# Side-chain swaps in a nanobody against a Limnobacter M23 domain protein

The site on this Limnobacter peptidase M23 domain-containing protein poses a mixed chemical problem. Aromatic and aliphatic side chains lie among charged residues and exposed backbone, so a binder must cover nonpolar surface without leaving polar groups unpartnered.

Target sequence, possibly one domain of the protein: MDFNIEANSHVYSPVFGKVVRIAAPYKSDDRFKGLVIEGLGRYEGYQIKLFYVDPHKEIVGRTVKQGETIGTAQDLTIKYPSITNHVHFEITLNGEQIDPSRFLQEEALCKN

Starting nanobody: QVQLVETGGGLVQAGGSLRLSCATSGFFFDFFAMGWYRQAPGKERELVASINAEGDTNYADSVKGRFTISRDNAKNTISLEMNSLKPDDTAVYYCNIIPFVGRRPKNWGQGTQVTVSS

The two are predicted to dock like this:
Amino acid sequence: MDFNIEANSHVYSPVFGKVVRIAAPYKSDDRFKGLVIEGLGRYEGYQIKLFYVDPHKEIVGRTVKQGETIGTAQDLTIKYPSITNHVHFEITLNGEQIDPSRFLQEEALCKN
Amino acid sequence: QVQLVETGGGLVQAGGSLRLSCATSGFFFDFFAMGWYRQAPGKERELVASINAEGDTNYADSVKGRFTISRDNAKNTISLEMNSLKPDDTAVYYCNIIPFVGRRPKNWGQGTQVTVSS
Repeated sequence: MDFNIEANSHVYSPVFGKVVRIAAPYKSDDRFKGLVIEGLGRYEGYQIKLFYVDPHKEIVGRTVKQGETIGTAQDLTIKYPSITNHVHFEITLNGEQIDPSRFLQEEALCKN
Repeated sequence: QVQLVETGGGLVQAGGSLRLSCATSGFFFDFFAMGWYRQAPGKERELVASINAEGDTNYADSVKGRFTISRDNAKNTISLEMNSLKPDDTAVYYCNIIPFVGRRPKNWGQGTQVTVSS
């Protein structure tokens, strides 16, 4: 699921969790990055994947609170000049994909 | 459908107290950090208090020590206890989620008017 956001805006952790790795949305284009967060506490069993986020330095291995800044939105227009800029969000619970629309309260890209 | 219903506003003299309440439905309340925002005439909507799902709170400097946010996950509600109210606190108050991507929430309630007279 995609959330519209201006490039270089702050991105915050959706959960209390541990940042376990940098994510790579493209195999052959290393300009774009993201994060994988494994939930802790009430979020045990959740995994959050964010694409198009430039992570804070040395964040892998850190525990983050819900609402803590984890990086900044990247500029997708360097790859897709006409695109509305966004962050991509995926969520699993115990390894099963969850429909992120159940968590929707933010703007998403809509196809008209 | 997402609904956010703010109540508890009114007219109060400076130094007085109010307690706002927010009933929510149509989204997974327990997942989100929640906040109270306010909008004074001619100003942008600003976040004044937040509470994450673990119960950690944050406040704008202008309200620290005077306002207390709380949440009730069983009822899908948040509340704002406002003490030592000042005329500068006059605004329409709104509840919503705290977005994780630095964007404003999409769906808003009608808000509740708080008016503090001197």

All structures and binding changes here come from a computational model's assessment of predicted interfaces, and none is measured. Numbering is sequential along each chain and follows no antibody scheme. Swaps are always in the binder, and each candidate is built on and compared with the running best, initially the starting nanobody.

## 1. F100->G

Binder F100, in CDR3, packs against target F3, Y12, P14, L50, F89 and E106, and its backbone hydrogen-bonds to Y12 and E106. The calculation strongly disfavors the swap, and no reliable pose emerges. Glycine could still make the backbone bonds, so the likely cause is lost nonpolar packing, perhaps with added loop flexibility.

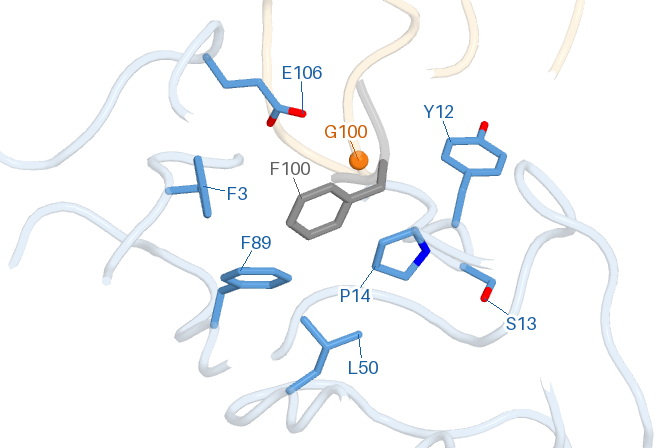
F100->G is laid onto the earlier pose near target Y12, P14 and F89, with the old side chain gray, the new one orange and target residues blue. In every panel, a dashed line is a polar contact in that particular model; the description keeps to bonds found in a majority of the models.

## 2. R103->N

In CDR3, R103 lies against target F3 and N4 and hydrogen-bonds to the N4 backbone. This candidate is expected to be a stronger binder and becomes the running best. Asparagine only grazes target F3, N4, I5 and L109, so contacts do not explain the gain. A long, charged side chain may be costly to confine here.

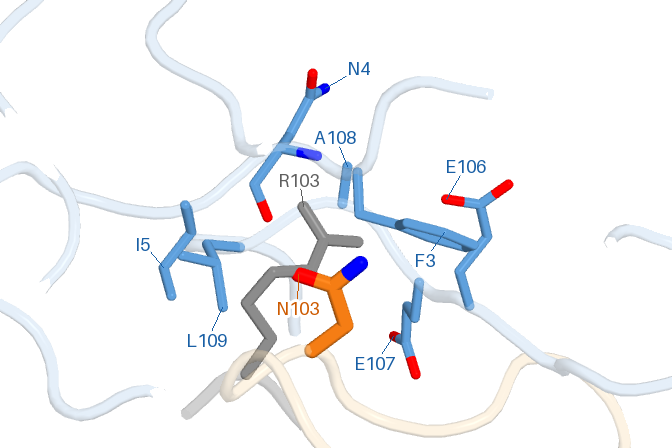
R103->N is shown beside target F3, N4, I5 and L109.

## 3. V101->L + N103->R

CDR3 residue V101 contacts target F3 and V87, while N103 skims the target's N-terminal segment. Weaker binding is predicted, and the pair is dropped. Arginine regains its bond to target N4, leucine trades V87 for E106, and binder F100 loses target F3 while gaining E106. Leucine may shift the loop, but undoing the previous swap could itself explain the decline.

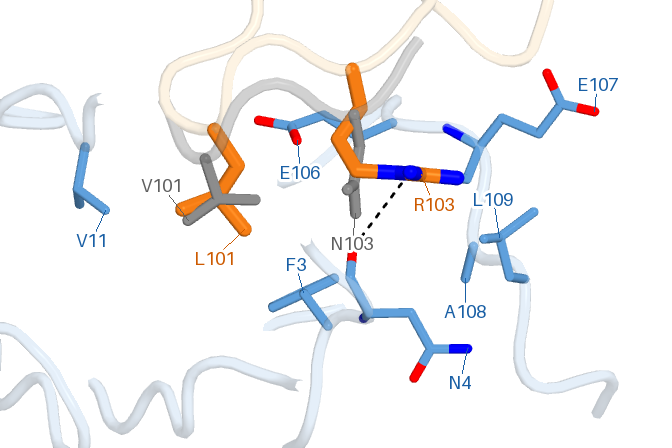
V101->L + N103->R is shown near target F3, N4 and E106.

## 4. F31->V + I97->Q

F31, in CDR1, nestles among target V15, Y43, Y46, I91 and F103, with backbone hydrogen bonds to Y43 and Q66. I97, in CDR3, now has no stable contact. The pair is heavily disfavored by the calculation and yields no dependable pose. Valine probably underfills this aromatic pocket, though glutamine may also disturb CDR3.

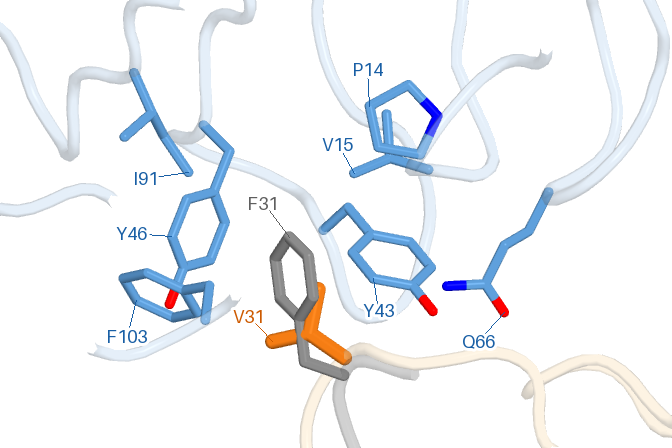
F31->V is shown with target V15, Y43, Y46, I91 and F103.

## 5. F28->I + A53->G

F28 in CDR1 rests on target F103. A53 in CDR2 touches target R42 and bonds through its backbone to R42 and Q66. Predicted binding is about the same, so the running best stands. Isoleucine still reaches target F103, glycine keeps the backbone bonds, and binder E54 gains a hydrogen bond to the target R42 backbone. Neither the ring nor the methyl group appears essential.

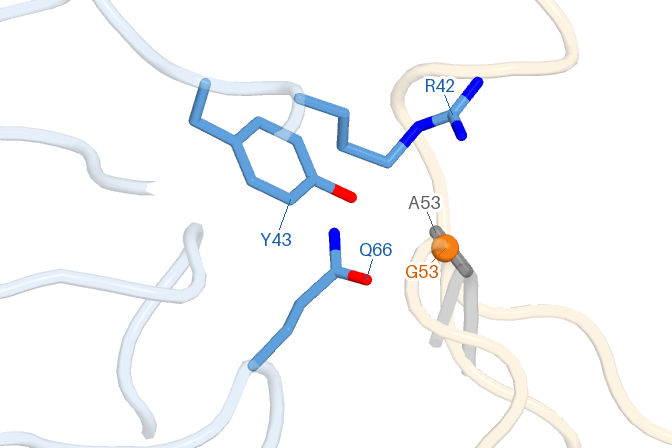
A53->G is shown beside target R42, Y43 and Q66.

## 6. D56->L + P105->Y

D56 in CDR2 forms a salt bridge with target K65, whereas P105 in CDR3 has no lasting contact. The calculation disfavors this candidate. Leucine only brushes K65, and tyrosine meets target L104. The new packing plausibly fails to repay the lost charge pair, although the swaps are not separated.

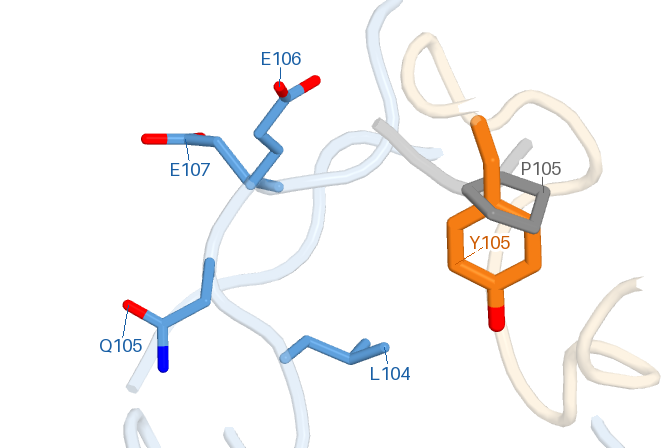
P105->Y is shown near target L104, Q105 and E106.

## 7. F31->M + N103->G

Binder F31 occupies the pocket by target Y43 and Y46, and N103 lightly touches target F3 and N4. A much weaker binder is expected, with no trustworthy pose. Methionine is nonpolar but lacks a flat, rigid ring, which may matter among aromatic neighbors. Glycine could also loosen CDR3.

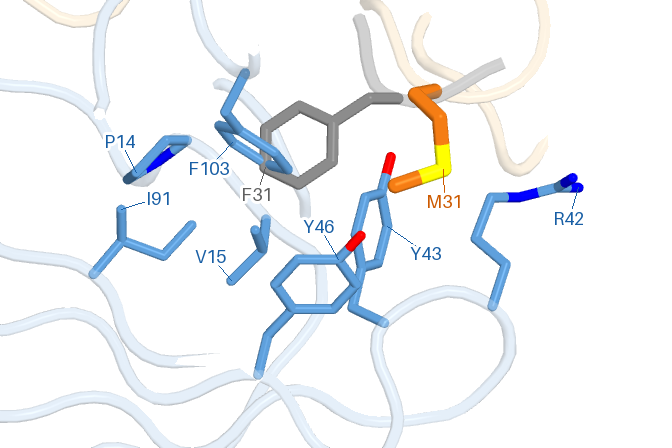
F31->M is shown among target V15, Y43, Y46 and F103.

## 8. D56->Y + F100->S

Binder D56 pairs with target K65, and F100 sits against target F3, Y12, P14, L50 and F89. The calculation strongly disfavors the combination and cannot place it reliably. As in candidate 1, losing the ring is probably enough, and removing the salt bridge may add to the cost.

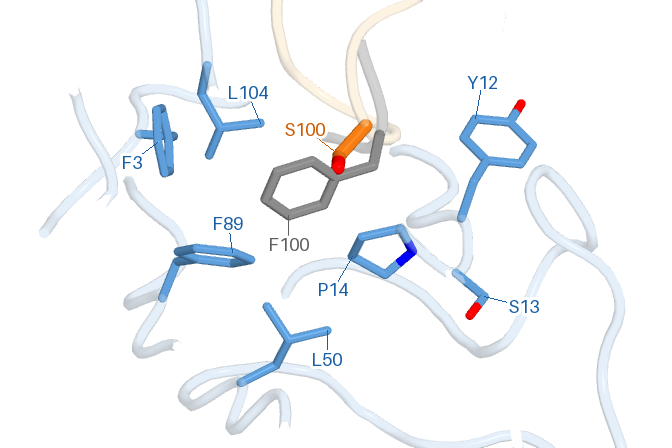
F100->S is laid onto the earlier pose near target Y12, P14 and F89.

## 9. F32->V + I97->V

F32 in CDR1 leans on target F103 and L104, while I97 makes no persistent contact. The calculation is indifferent, and neither swap is kept. V32 only skims target Q66 and F103, but V97 reaches target Q105, whose backbone also bonds to that of binder K106. Losses and gains may cancel.

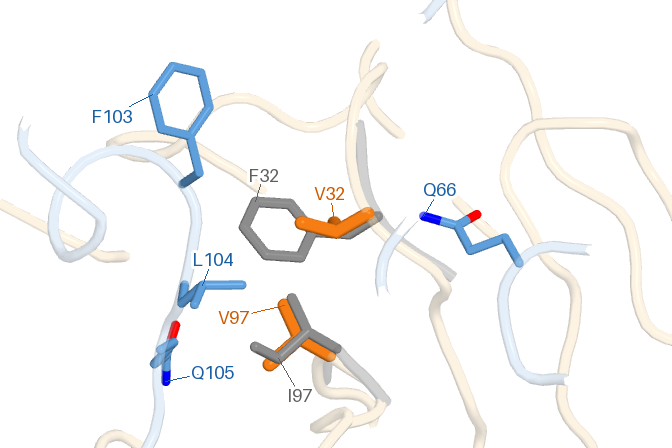
F32->V + I97->V is shown with target Q66, F103, L104 and Q105.

## 10. K106->R

K106, near the end of CDR3, lies against target E107. Expected binding is essentially unchanged, so lysine stays. Arginine makes glancing contacts with target E107, A108 and C110 through N112. It preserves the charge without finding a firm partner, which may explain the tie.

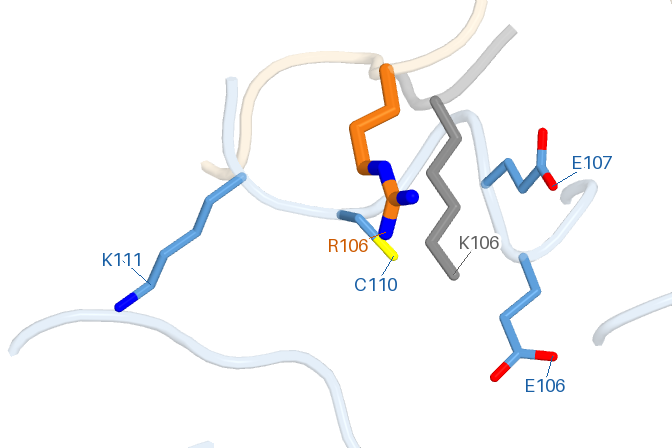
K106->R is shown near target E107, C110 and K111.

## 11. D30->W + P105->T

D30 in CDR1 is only just in reach of target R42 and Y43, and P105 has no steady partner. The pair is favored by the calculation and becomes the running best. Tryptophan packs against R42, threonine makes no stable contact, and binder F32 loses target L104. An indole against arginine could supply a cation–π interaction, though threonine might contribute through loop shape.

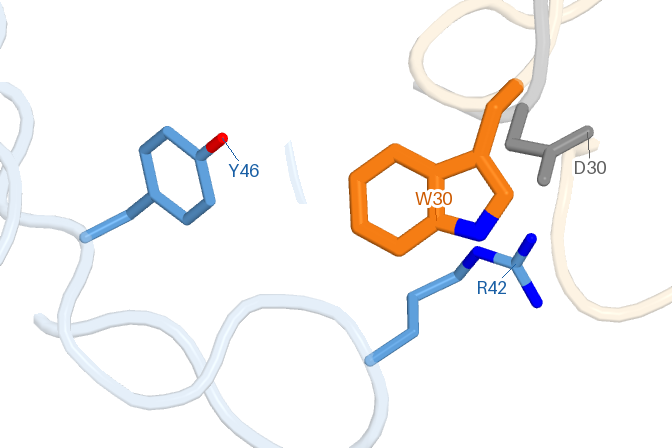
D30->W is shown with target R42 and Y46.

## 12. A53->G + E54->D

In CDR2, both A53 and E54 contact target R42, E54 through a salt bridge, and the A53 backbone bonds to R42 and Q66. Stronger binding is predicted, and this becomes the running best. Glycine retains the backbone bonds, while aspartate loses the bridge and only grazes target F16, R42, Y43 and Q66. Binder W30 now also reaches target Y43. Trimming CDR2 may let the tryptophan settle, but neither swap can be credited alone.

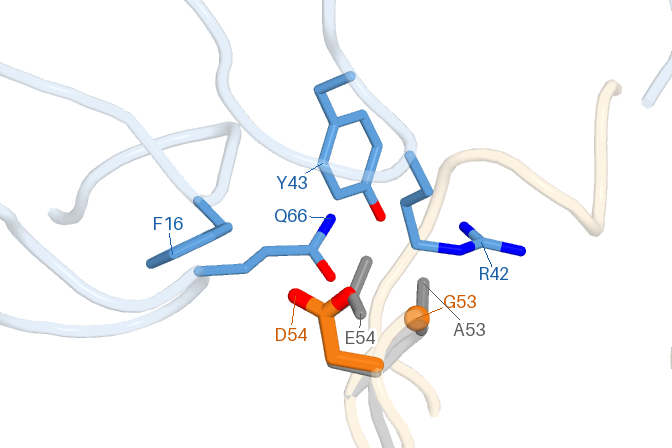
A53->G + E54->D is shown with target F16, R42, Y43 and Q66.

## 13. F32->I + N52->Q

Binder F32 touches target F103, and N52 in CDR2 lies against target Q66 and hydrogen-bonds to its backbone. This candidate is expected to be a far weaker binder. Both new residues keep those contacts, and framework V2 gains target Q105, so contacts do not account for the drop. Since position 32 tolerated valine in candidate 9, strain from the longer glutamine is one possibility.

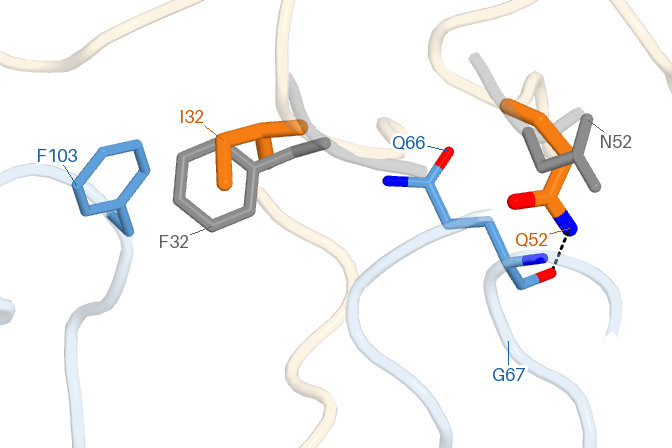
F32->I + N52->Q is shown beside target Q66, G67 and F103.

## 14. G53->W

Binder G53 engages target R42 and Q66 through backbone hydrogen bonds alone. The swap is sharply disfavored by the calculation, and the pose becomes uncertain. Alanine and glycine both fit here, which suggests that the backbone approaches too closely to leave room for an indole.

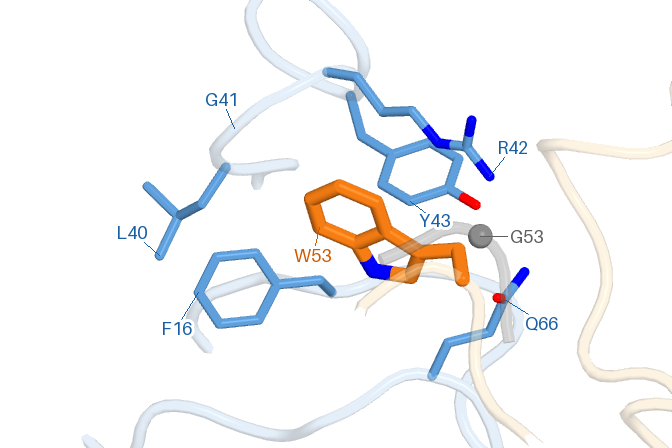
G53->W is shown near target F16, R42, Y43 and Q66.

## 15. F28->I + R104->N

Binder F28 now contacts target L109, and R104 in CDR3 has no stable partner. No appreciable change is predicted, and the running best stands. Isoleucine brushes target F103 and Q105, and asparagine remains unengaged. Binder D54 gains a salt bridge to target R42 as W30 loses a backbone bond to it, possibly an even trade.

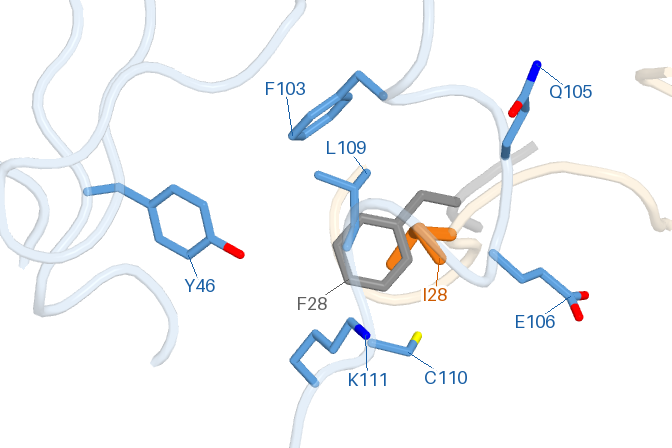
F28->I is shown near target F103, Q105 and L109.

## 16. P99->T + R104->N

P99 in CDR3 grazes target Y12, while R104 lacks a lasting contact. The calculation has no clear preference, so the pair is not kept. Threonine lightly touches target Y12, L104 and L109, and asparagine skims L109 and C110. Binder F100 shifts its packing from target Y12 to V87, and V101 from target V87 to I5, suggesting that the loop can find comparable nonpolar surface nearby.

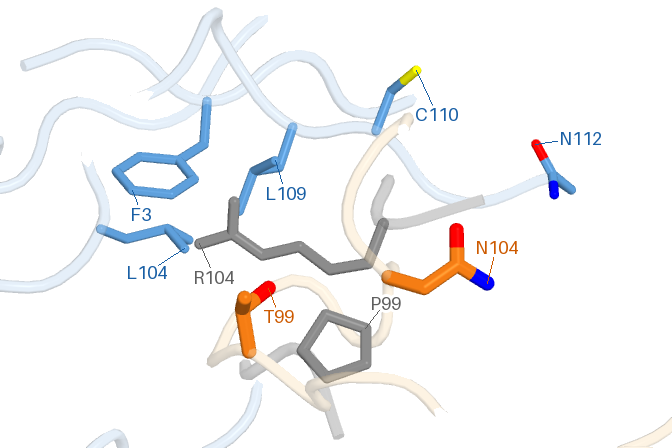
P99->T + R104->N is shown with target L104, L109 and C110.

## 17. W30->D + V101->I

Binder W30 packs against target R42 and Y43 and bonds through its backbone to R42, while V101 contacts target F3, V11 and V87. A weaker binder is expected, and the swaps are dropped. Aspartate scarcely reaches R42 or Y43, whereas isoleucine stays well packed against target F3, I5, V87 and F89. Losing the indole is the likelier cause, though isoleucine is not tested alone.

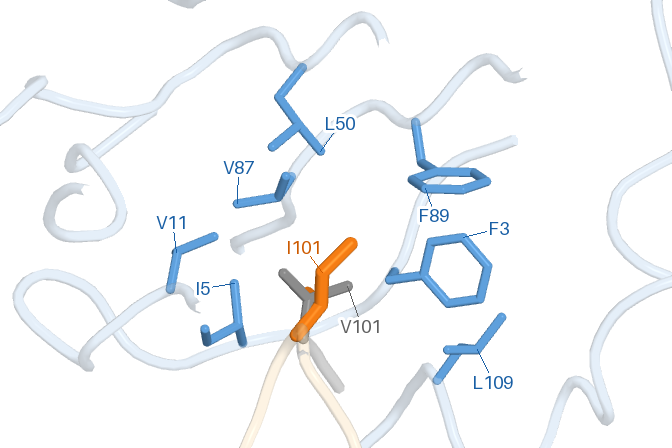
V101->I is shown among target F3, I5, V87 and F89.

## The final design

Candidate 12 is the overall best, carrying D30->W + A53->G + E54->D + R103->N + P105->T. It is predicted to bind far more strongly than the starting nanobody, with a confidently modelled interface.

Final sequence: QVQLVETGGGLVQAGGSLRLSCATSGFFFWFFAMGWYRQAPGKERELVASINGDGDTNYADSVKGRFTISRDNAKNTISLEMNSLKPDDTAVYYCNIIPFVGNRTKNWGQGTQVTVSS

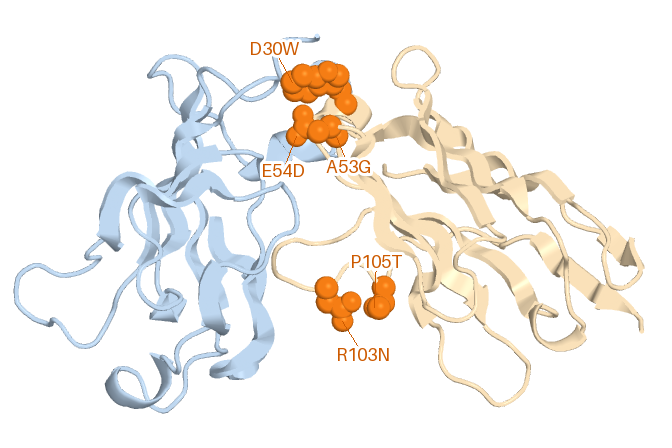
The final complex has the target in pale blue, the binder in pale orange and side chains that differ from the start as orange spheres.

## What the predictions favor

The predictions favor aromatic anchors in CDR1 and CDR3. Binder F31 fills the pocket of target V15, Y43, Y46, I91 and F103, and binder F100 covers target Y12, P14 and F89 while pairing backbones with Y12. Every candidate that removes either ring loses its reliable pose, though only position 100 is tested alone. Beside it, valine at binder position 101 suits target F3, V11 and V87, and larger residues there appear only in disfavored pairs.

Around target R42, Y43 and Q66, the preferred combination is tryptophan at binder position 30 with a compact CDR2: asparagine at 52, glycine at 53 and aspartate at 54. Binder D56 is worth retaining for its modelled pairing with target K65, and asparagine is favored over arginine at binder position 103. Binder positions 28, 99, 104 and 106 appear more tolerant.

The main things to avoid are shrinking the aromatic anchors, adding bulk at binder position 53, and combining isoleucine at 32 with glutamine at 52.